User: What chemical problem does this site on a bacterial response regulator pose for a nanobody?

The target sequence: MPKNIMIIDDEEDIRTYLMAVLEDNGFQTCTPAPEENVMDALQREQPDLVLLDIMMPQRSGISIFRDLRNTAEIEHVPVALISGIEKATGFFDGEIMPLLEGTDLTPPDGFIEKPIRIGQLLAVVEKILETKGEKGEFSD

The starting nanobody: QVQLQESGGGLVQPGGSLRLSCAASGSLISDYVVGWYRQPPGKQREWVATIWLADGTIYADSVKGRFAISRDNAKNTVYLQMNDLKPEDTAVYYCNARRLRVDSWGQGTQVTVSS

In silico complex, binder last:
């Protein structure tokens, strides 16, 4: 059964590109419907991995990540961030680290630097899914 | 359960270099997101650098260009190469490995940058 990868990015061209590359490489893809609540899409689709673009001007990447990690049904879903290196640094240090302080929440699992290179994208996706698949096959 | 032990700390003059090691046992370090953190005297612990699954890296602005995190899977070890050290880099340095609900920390290694 092919792994299902959710793409959360407000730019249609980026979503279309990522879907094409991933589907050509044996994955299924999904994305929230236009104006759909992202958490509703996550609960409906139950993806094996989320690619989260934190450079979305109309959506808060930190809010989505926080809500995902705090929702029991989907808190285990791995997340790879998509961003430029400078924005990823600011996002991680200024947003993610304060959220994680004093908690057992899982940080993002991977990072895909823009401009997106197919080799990096696939390497990140495959490593994350390989690691999570091994843990999911064991009881606890 | 992964267990972590840091080493390589010490006293060094400004401008000097150190390489910290975070040796893992009990699990493969390649299956974890690994970070280096530091706690300066009298301050809260702060993030330094992270190496992701598939070996992407990011760094705090205060160390970018001076520090390099890397992973050696054959030795089951993550390193932090610290160059051009400054007095403000003085801290206890910790490595952290996270996976799912696993949050493992080492015991820390002291780095002191002083003339």
């Amino acid at each position: 059964m092919p792994k299902n990868i959710m793409i959360i990015d407000d730019e249609e061209d980026i979503r279309t590109y990522l879907m094409a590359v991933l589907e050509d490489n044996g994955f299924q893809t999904c994305t929230p419907a236009p104006e759909e609540n992202v958490m509703d899409a996550l609960q409906r689709e139950q993806p094996d991995l989320v690619l989260l673009d934190i450079m979305m001007p109309q959506r808060s990447g930190i809010s989505i990540f926080r809500d995902l990690r705090n929702t029991a049904e989907i808190e285990h879903v791995p997340v790879a961030l998509i961003s430029g290196i400078e924005k990823a640094t600011g996002f991680f240090d200024g947003e993610i680290m304060p959220l994680l302080e004093g908690t057992d929440l899982t940080p993002p699992d991977g990072f895909i630097e823009k401009p997106i290179r197919i080799g990096q994208l696939l390497a990140v996706v495959e490593k994350i899914l390989e690691t999570k698949g091994e843990k999911g096959e064991f009881s606890d | 359960q992964v267990q972590l032990q840091e080493s390589g700390g010490g006293l060094v003059q400004p401008g000097g270099s150190l390489r910290l090691s975070c040796a893992a046992s009990g699990s493969l370090i390649s299956d974890y997101v690994v970070g280096w953190y530091r706690q300066p005297p009298g301050k809260q612990r702060e993030w330094v650098a992270t190496i992701w699954l598939a070996d992407g890296t990011i760094y705090a602005d205060s160390v970018k260009g001076r520090f390099a995190i890397s992973r050696d899977n054959a030795k089951n070890t993550v390193y932090l190469q610290m160059n051009d050290l400054k007095p403000e880099d003085t801290a206890v340095y910790y490595c952290n490995a996270r996976r799912l609900r696993v949050d493992s920390w080492g015991q820390g290694t002291q780095v002191t940058v002083s003339s």

Reply: A binder must cover greasy target side chains, including Phe92, Phe111, Val124 and Ile128, while accommodating charged neighbours such as Glu75, Asp109 and Lys127. Burying a charge without a partner is costly. All structures and effects described here come from computer prediction, not measurement. Numbering runs sequentially along each chain rather than following an antibody scheme.

User: What does the first trial, Ser30Phe+Leu53Tyr+Ala54Leu, do?

Reply: Computed binding goes down sharply. In the starting binder's CDR2 loop, Leu53 rests on target Ile128 and Ala54 on target Val124, while Ser30 in CDR1 grazes target Lys127. The variant has no reliable placement, so its contacts are unknown. All three side chains grow, which suggests crowding, but none can be blamed individually.

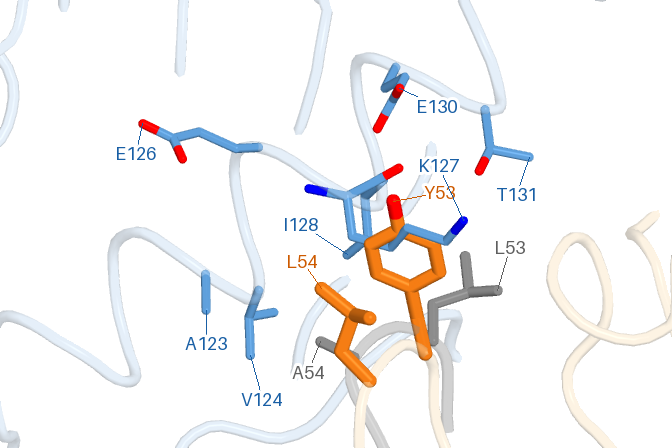
Leu53Tyr and Ala54Leu are laid onto the earlier pose, old side chains gray and new ones orange, with target residues including Val124 and Ile128 in blue. Each close-up shows one of several predicted models, with close polar atoms joined by dashes; some don't hold up in repeat predictions, and the text doesn't count them.

User: And Ala54Asp alone?

Reply: It makes a far poorer predicted binder, with no dependable pose. Alanine's methyl group lies against target Val124, and a carboxylate there would probably shed water without adequate compensation.

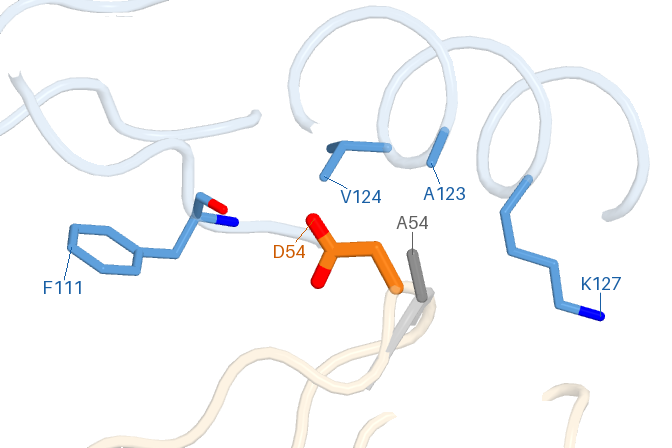
Ala54Asp is overlaid on the earlier pose near target Phe111, Ala123 and Val124.

User: What about Leu53Met+Tyr59Phe?

Reply: Computed binding falls steeply, and the complex becomes uncertain. Methionine replaces the branched leucine on target Ile128 with a more flexible chain, while binder Tyr59, which only skims target Thr89, loses its hydroxyl. Leucine's shape may matter, though this pair cannot establish that.

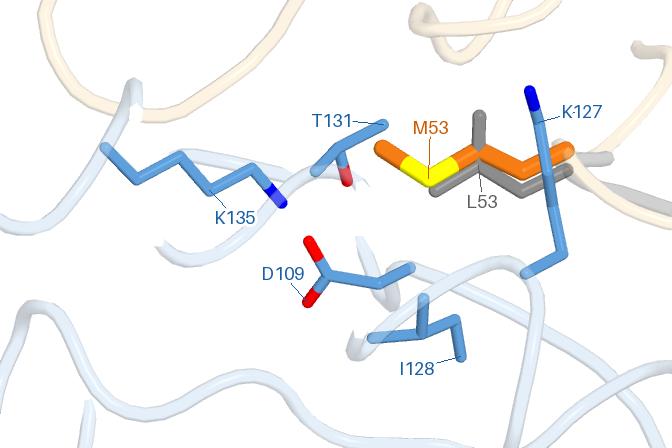
Leu53Met is shown with target Asp109, Ile128 and Thr131.

User: How does Val33Leu+Leu53Tyr fare?

Reply: This is a much poorer predicted binder. Val33 in CDR1 originally sits against target Asp109, and Leu53 against target Ile128. Both mutations add bulk that may not fit, but there is no trustworthy pose to check.

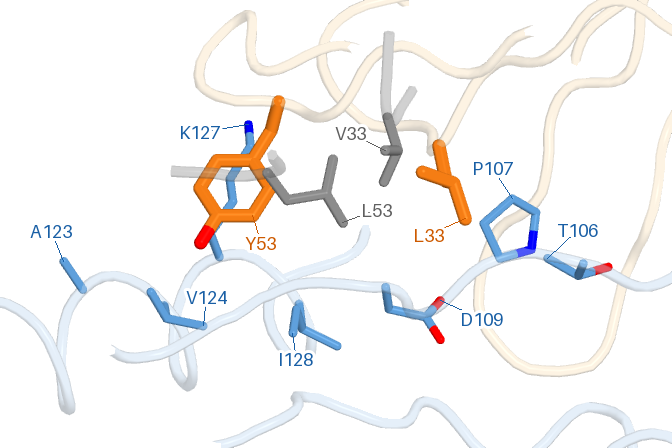
Val33Leu and Leu53Tyr appear beside target Pro107, Asp109 and Ile128.

User: And Ser30Tyr+Leu53His+Arg101Ala?

Reply: Computed binding goes far down, leaving no credible placement. The mutations put a ring near target Lys127, offer a polar histidine to target Ile128, and remove a CDR3 salt bridge to target Glu75. Any could contribute. The starting nanobody remains the working design.

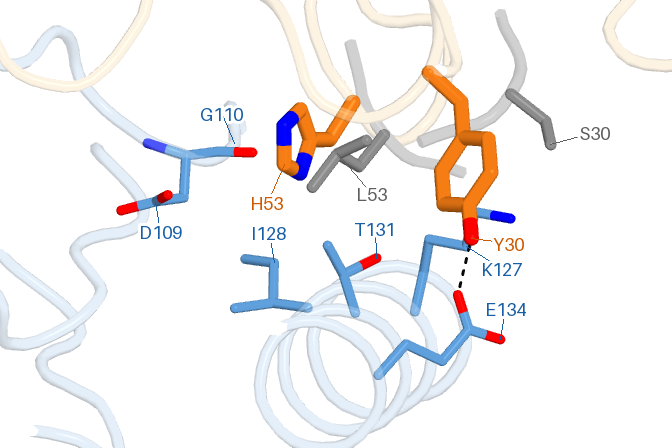
Ser30Tyr and Leu53His are drawn with target Lys127, Ile128 and Thr131.

User: What happens with Trp52Phe+Ile58Leu+Arg98Asn?

Reply: Computed binding goes up, and this becomes the working design. In CDR2, Phe52 keeps tryptophan's hold on the target stretch from Pro108 to Phe111 but lets go of target Phe92. Binder position 58, previously only brushing the surface, now lies against target Asp93, Ile96 and Phe111. In CDR3, Asn98 stays on target Pro107 without arginine's hydrogen bond to the target Leu105 backbone.

The binder also shifts. Its Leu53 gains a backbone-to-backbone hydrogen bond with target Asp109, while its framework residues Tyr37 and Trp47 lose packing. The smaller ring may let CDR2 settle closer, though no mutation can be credited alone.

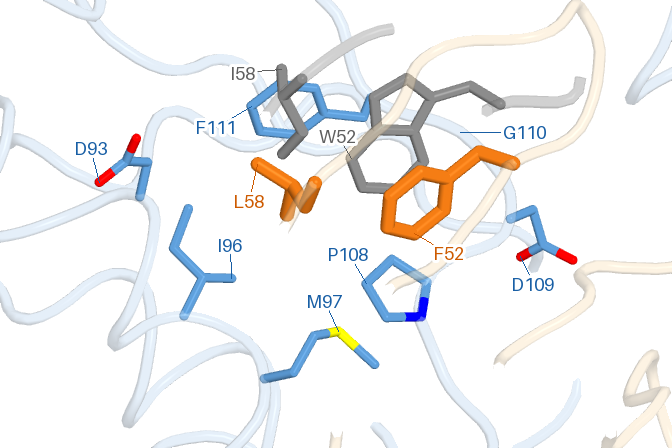
Trp52Phe and Ile58Leu are shown among target Asp93, Ile96, Pro108 and Phe111.

User: What does Arg99Leu do to that design?

Reply: It sends computed binding down sharply. Arg99 in CDR3 forms a salt bridge with target Asp109 and a hydrogen bond to the target Ile128 backbone. Leucine's side chain can do neither, which plausibly explains why the variant cannot be placed reliably.

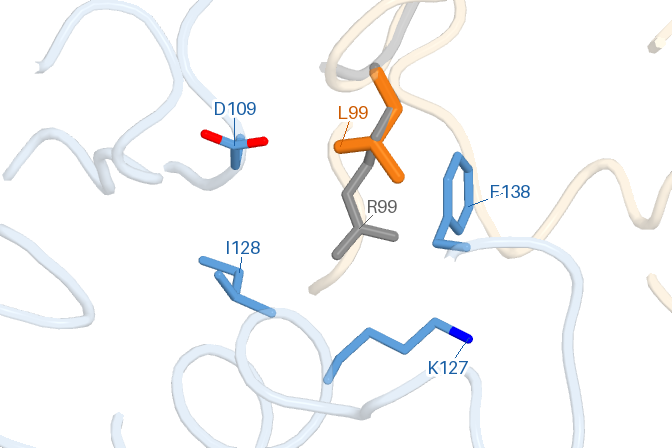
Arg99Leu is superimposed on the earlier pose near target Asp109 and Ile128.

User: And Phe52Ile+Tyr59Phe?

Reply: The result is a far poorer predicted binder with an unresolved pose. Isoleucine probably cannot reproduce the flat face that Phe52 presents to target Pro108 through Phe111. Binder Tyr59 has only glancing contact with target Asp93 and Gly94, but its mutation cannot be cleared.

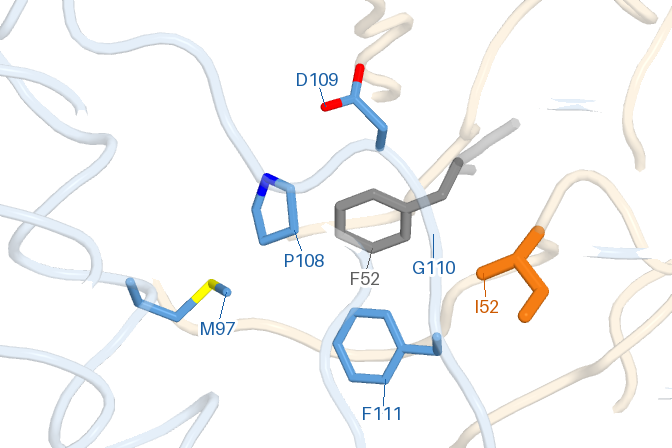
Phe52Ile is pictured with target Pro108, Gly110 and Phe111.

User: What about Leu58Arg+Arg99Val+Leu100Ile?

Reply: Computed binding drops a long way, and the new contacts are uncertain. Arg58 brings charge to where leucine meets target Ile96 and Phe111, and Val99 gives up the salt bridge to target Asp109. Binder Leu100, which touches target Phe138 and bonds through its backbone to target Thr106, changes its branching. These effects cannot be separated.

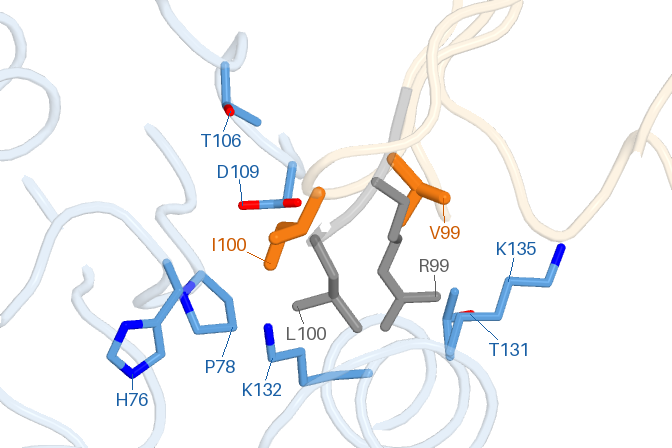
Arg99Val and Leu100Ile appear with target Thr106, Asp109 and Thr131.

User: How does Val102Ile do?

Reply: Computed binding is essentially unchanged. Neither side chain at this CDR3 position makes lasting contact with the target. Binder Arg101 gains a hydrogen bond to target His76 without evident benefit, and the mutation is not kept.

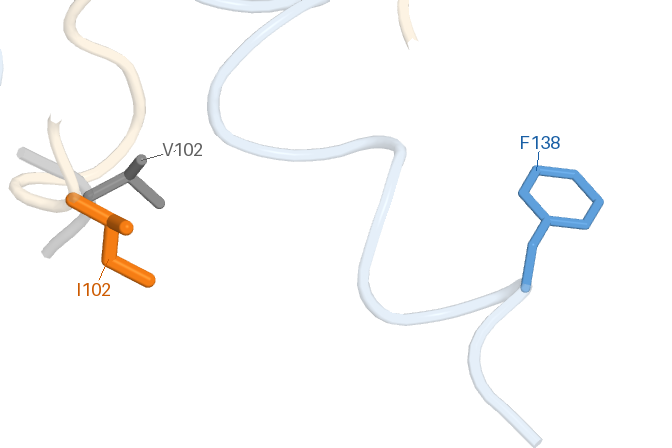
Val102Ile is shown with target Phe138.

User: And Leu28Glu+Phe52Leu+Arg99Lys?

Reply: That gives a much poorer predicted binder, lacking a convincing pose. Leu28 in CDR1 has no regular target partner, so suspicion falls on the other mutations. Leu52 lacks the ring that covers target Pro108 through Phe111, and Lys99 keeps the charge facing target Asp109 but loses arginine's hydrogen-bonding geometry.

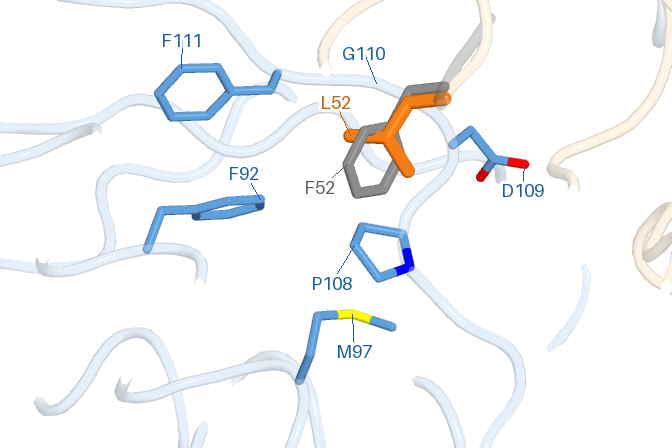
Phe52Leu is drawn beside target Phe92, Pro108 and Phe111.

User: What does Asp31Asn do?

Reply: It yields a better predicted binder and joins the working design. This CDR1 residue trades its salt bridge with target Lys127 for a hydrogen bond and now touches target Thr131. A neutral amide is cheaper to bury partly than a carboxylate, which may outweigh the lost attraction.

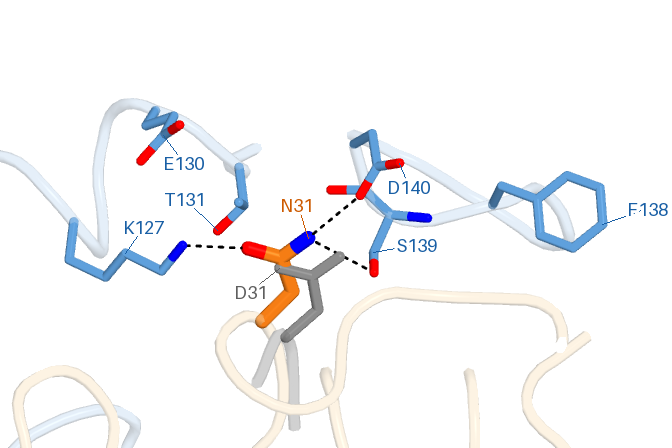
Asp31Asn appears near target Lys127, Glu130 and Thr131.

User: What about Arg101Leu+Asp103Lys?

Reply: Computed binding goes up, and both CDR3 mutations are carried forward. Binder position 101 exchanges a hydrogen bond and packing with target His76 for packing against target Glu75. Whereas binder Asp103 has no consistent partner, Lys103 donates hydrogen bonds to the backbone of target Leu100, Thr103 and Leu105 and lies against target Asp104. An amine suits exposed carbonyls in an acidic loop, although its contribution is not isolated.

The binder moves as well. Its Ser30 and Asn31 gain hydrogen bonds to target Lys127 and Glu134 respectively, and its Tyr37 regains target Met97, while its Val33, Trp47 and Leu58 lose some packing.

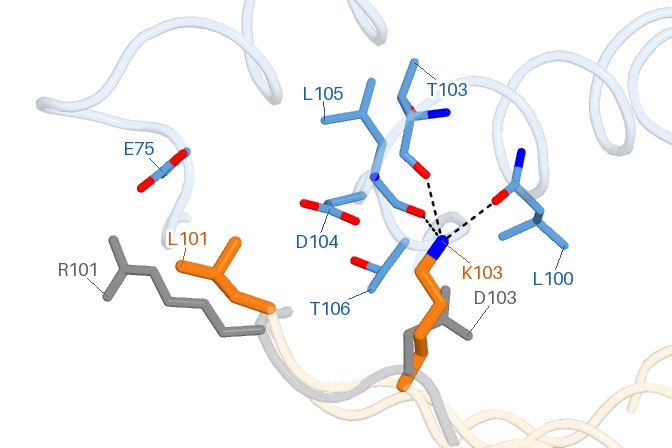
Arg101Leu+Asp103Lys is shown near target Glu75, Asp104 and Leu105, with the old binder laid onto the new pose.

User: And Leu58Tyr+Arg99Leu?

Reply: Computed binding goes down heavily. Binder Leu58 by now nestles among target Ile85, Ala88, Thr89, Phe92 and Phe111. Tyrosine retains only Phe111 of these, adding a hydrogen bond to target Glu113. Binder position 99 loses its hydrogen bond to the target Thr131 backbone and instead touches target Phe138. In the framework, Trp47 gains a backbone hydrogen bond to target Glu101, but Arg45 loses its salt bridge there. The new bonds apparently cannot repay the losses.

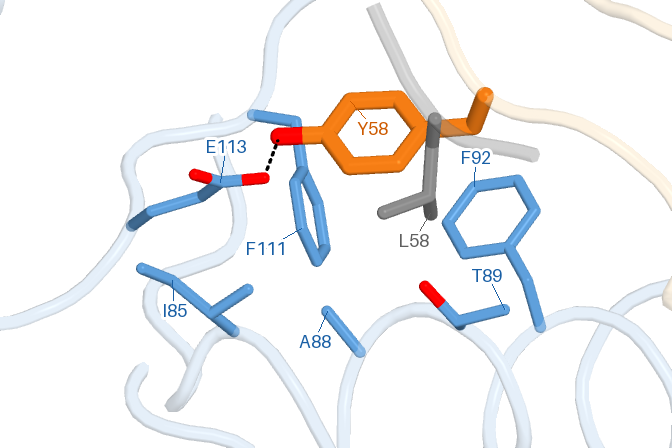
Leu58Tyr is pictured among target Ala88, Phe92, Phe111 and Glu113.

User: How does Ser30Glu fare?

Reply: It makes a better predicted binder and is kept in the working design. Serine's backbone hydrogen bond to target Lys127 gives way to a salt bridge, perhaps because glutamate has the reach to pair while staying hydrated. Binder Arg99 also gains a salt bridge with target Glu134, while framework Tyr37 and Arg45 lose contacts.

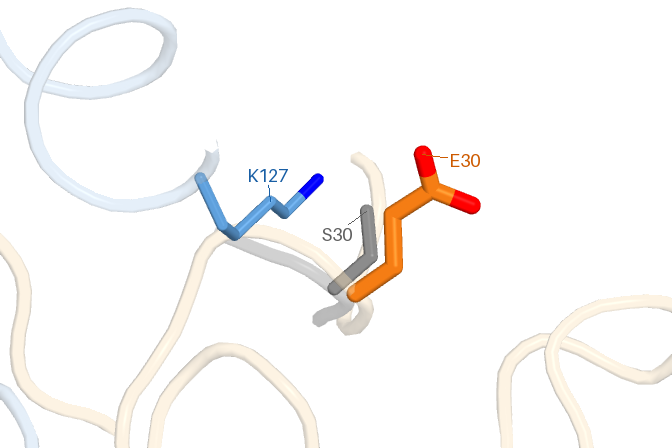
Ser30Glu is shown with target Lys127.

User: What about Phe52Tyr?

Reply: Computed binding goes down, so phenylalanine stays. Tyrosine still meets target Pro108, Gly110 and Phe111 but loses target Phe92 and Asp109, and binder Leu58 also parts from Phe92. The added hydroxyl seems to disturb a close, largely nonpolar fit.

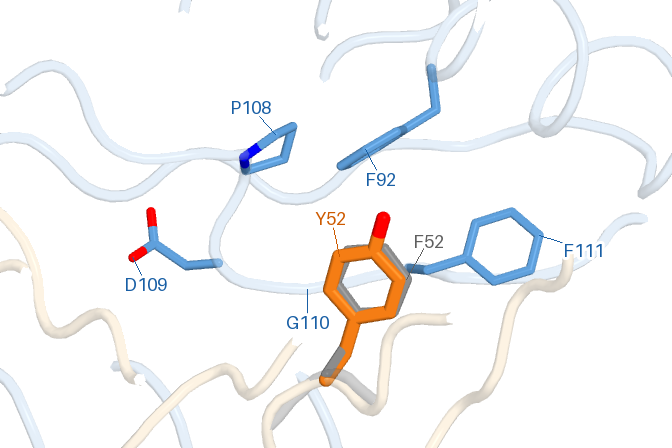
Phe52Tyr appears with target Phe92 and Pro108 through Phe111.

User: Which design is best overall?

Reply: The one carrying Ser30Glu+Asp31Asn+Trp52Phe+Ile58Leu+Arg98Asn+Arg101Leu+Asp103Lys is a far better predicted binder than the start, with a confidently modelled interface.

Its sequence: QVQLQESGGGLVQPGGSLRLSCAASGSLIENYVVGWYRQPPGKQREWVATIFLADGTLYADSVKGRFAISRDNAKNTVYLQMNDLKPEDTAVYYCNANRLLVKSWGQGTQVTVSS

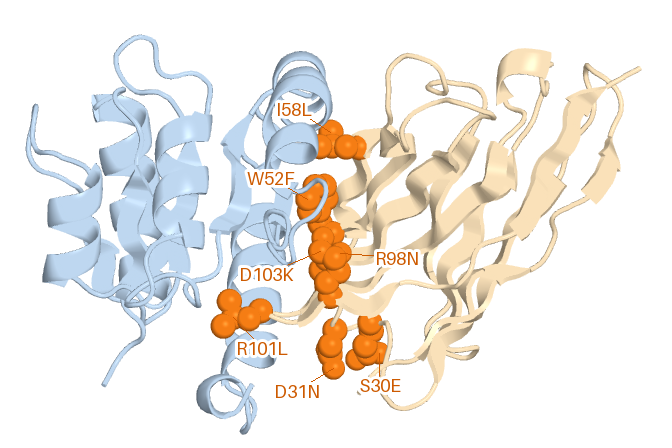
The whole final complex shows the target in pale blue and the binder in pale orange, with side chains that differ from the start as orange spheres.

User: So what does this target want from a binder?

Reply: The predictions favor a closely fitted, nonpolar CDR2: Phe52 over target Phe92 and Pro108 through Phe111, Leu53 on target Ile128, a small Ala54 on target Val124, and Leu58 against target Phe92 and Phe111. Framework Tyr37 and Trp47 extend that cover to target Met97.

Around this core, they favor well-placed polar groups: an acidic Glu30 and a neutral Asn31 at target Lys127, Arg99 at target Thr131 and Glu134, and Lys103 at the target Leu105 backbone. Binder Asn98, Leu101 and Lys103 are supported only in combinations.

The clearest things to avoid in the binder are aspartate at 54, leucine at 99 and, less severely, tyrosine at 52. Every variant that replaces Leu53, Leu58 or Arg99, or removes the ring at 52, is also a much poorer predicted binder, though most carry other mutations that may share the blame.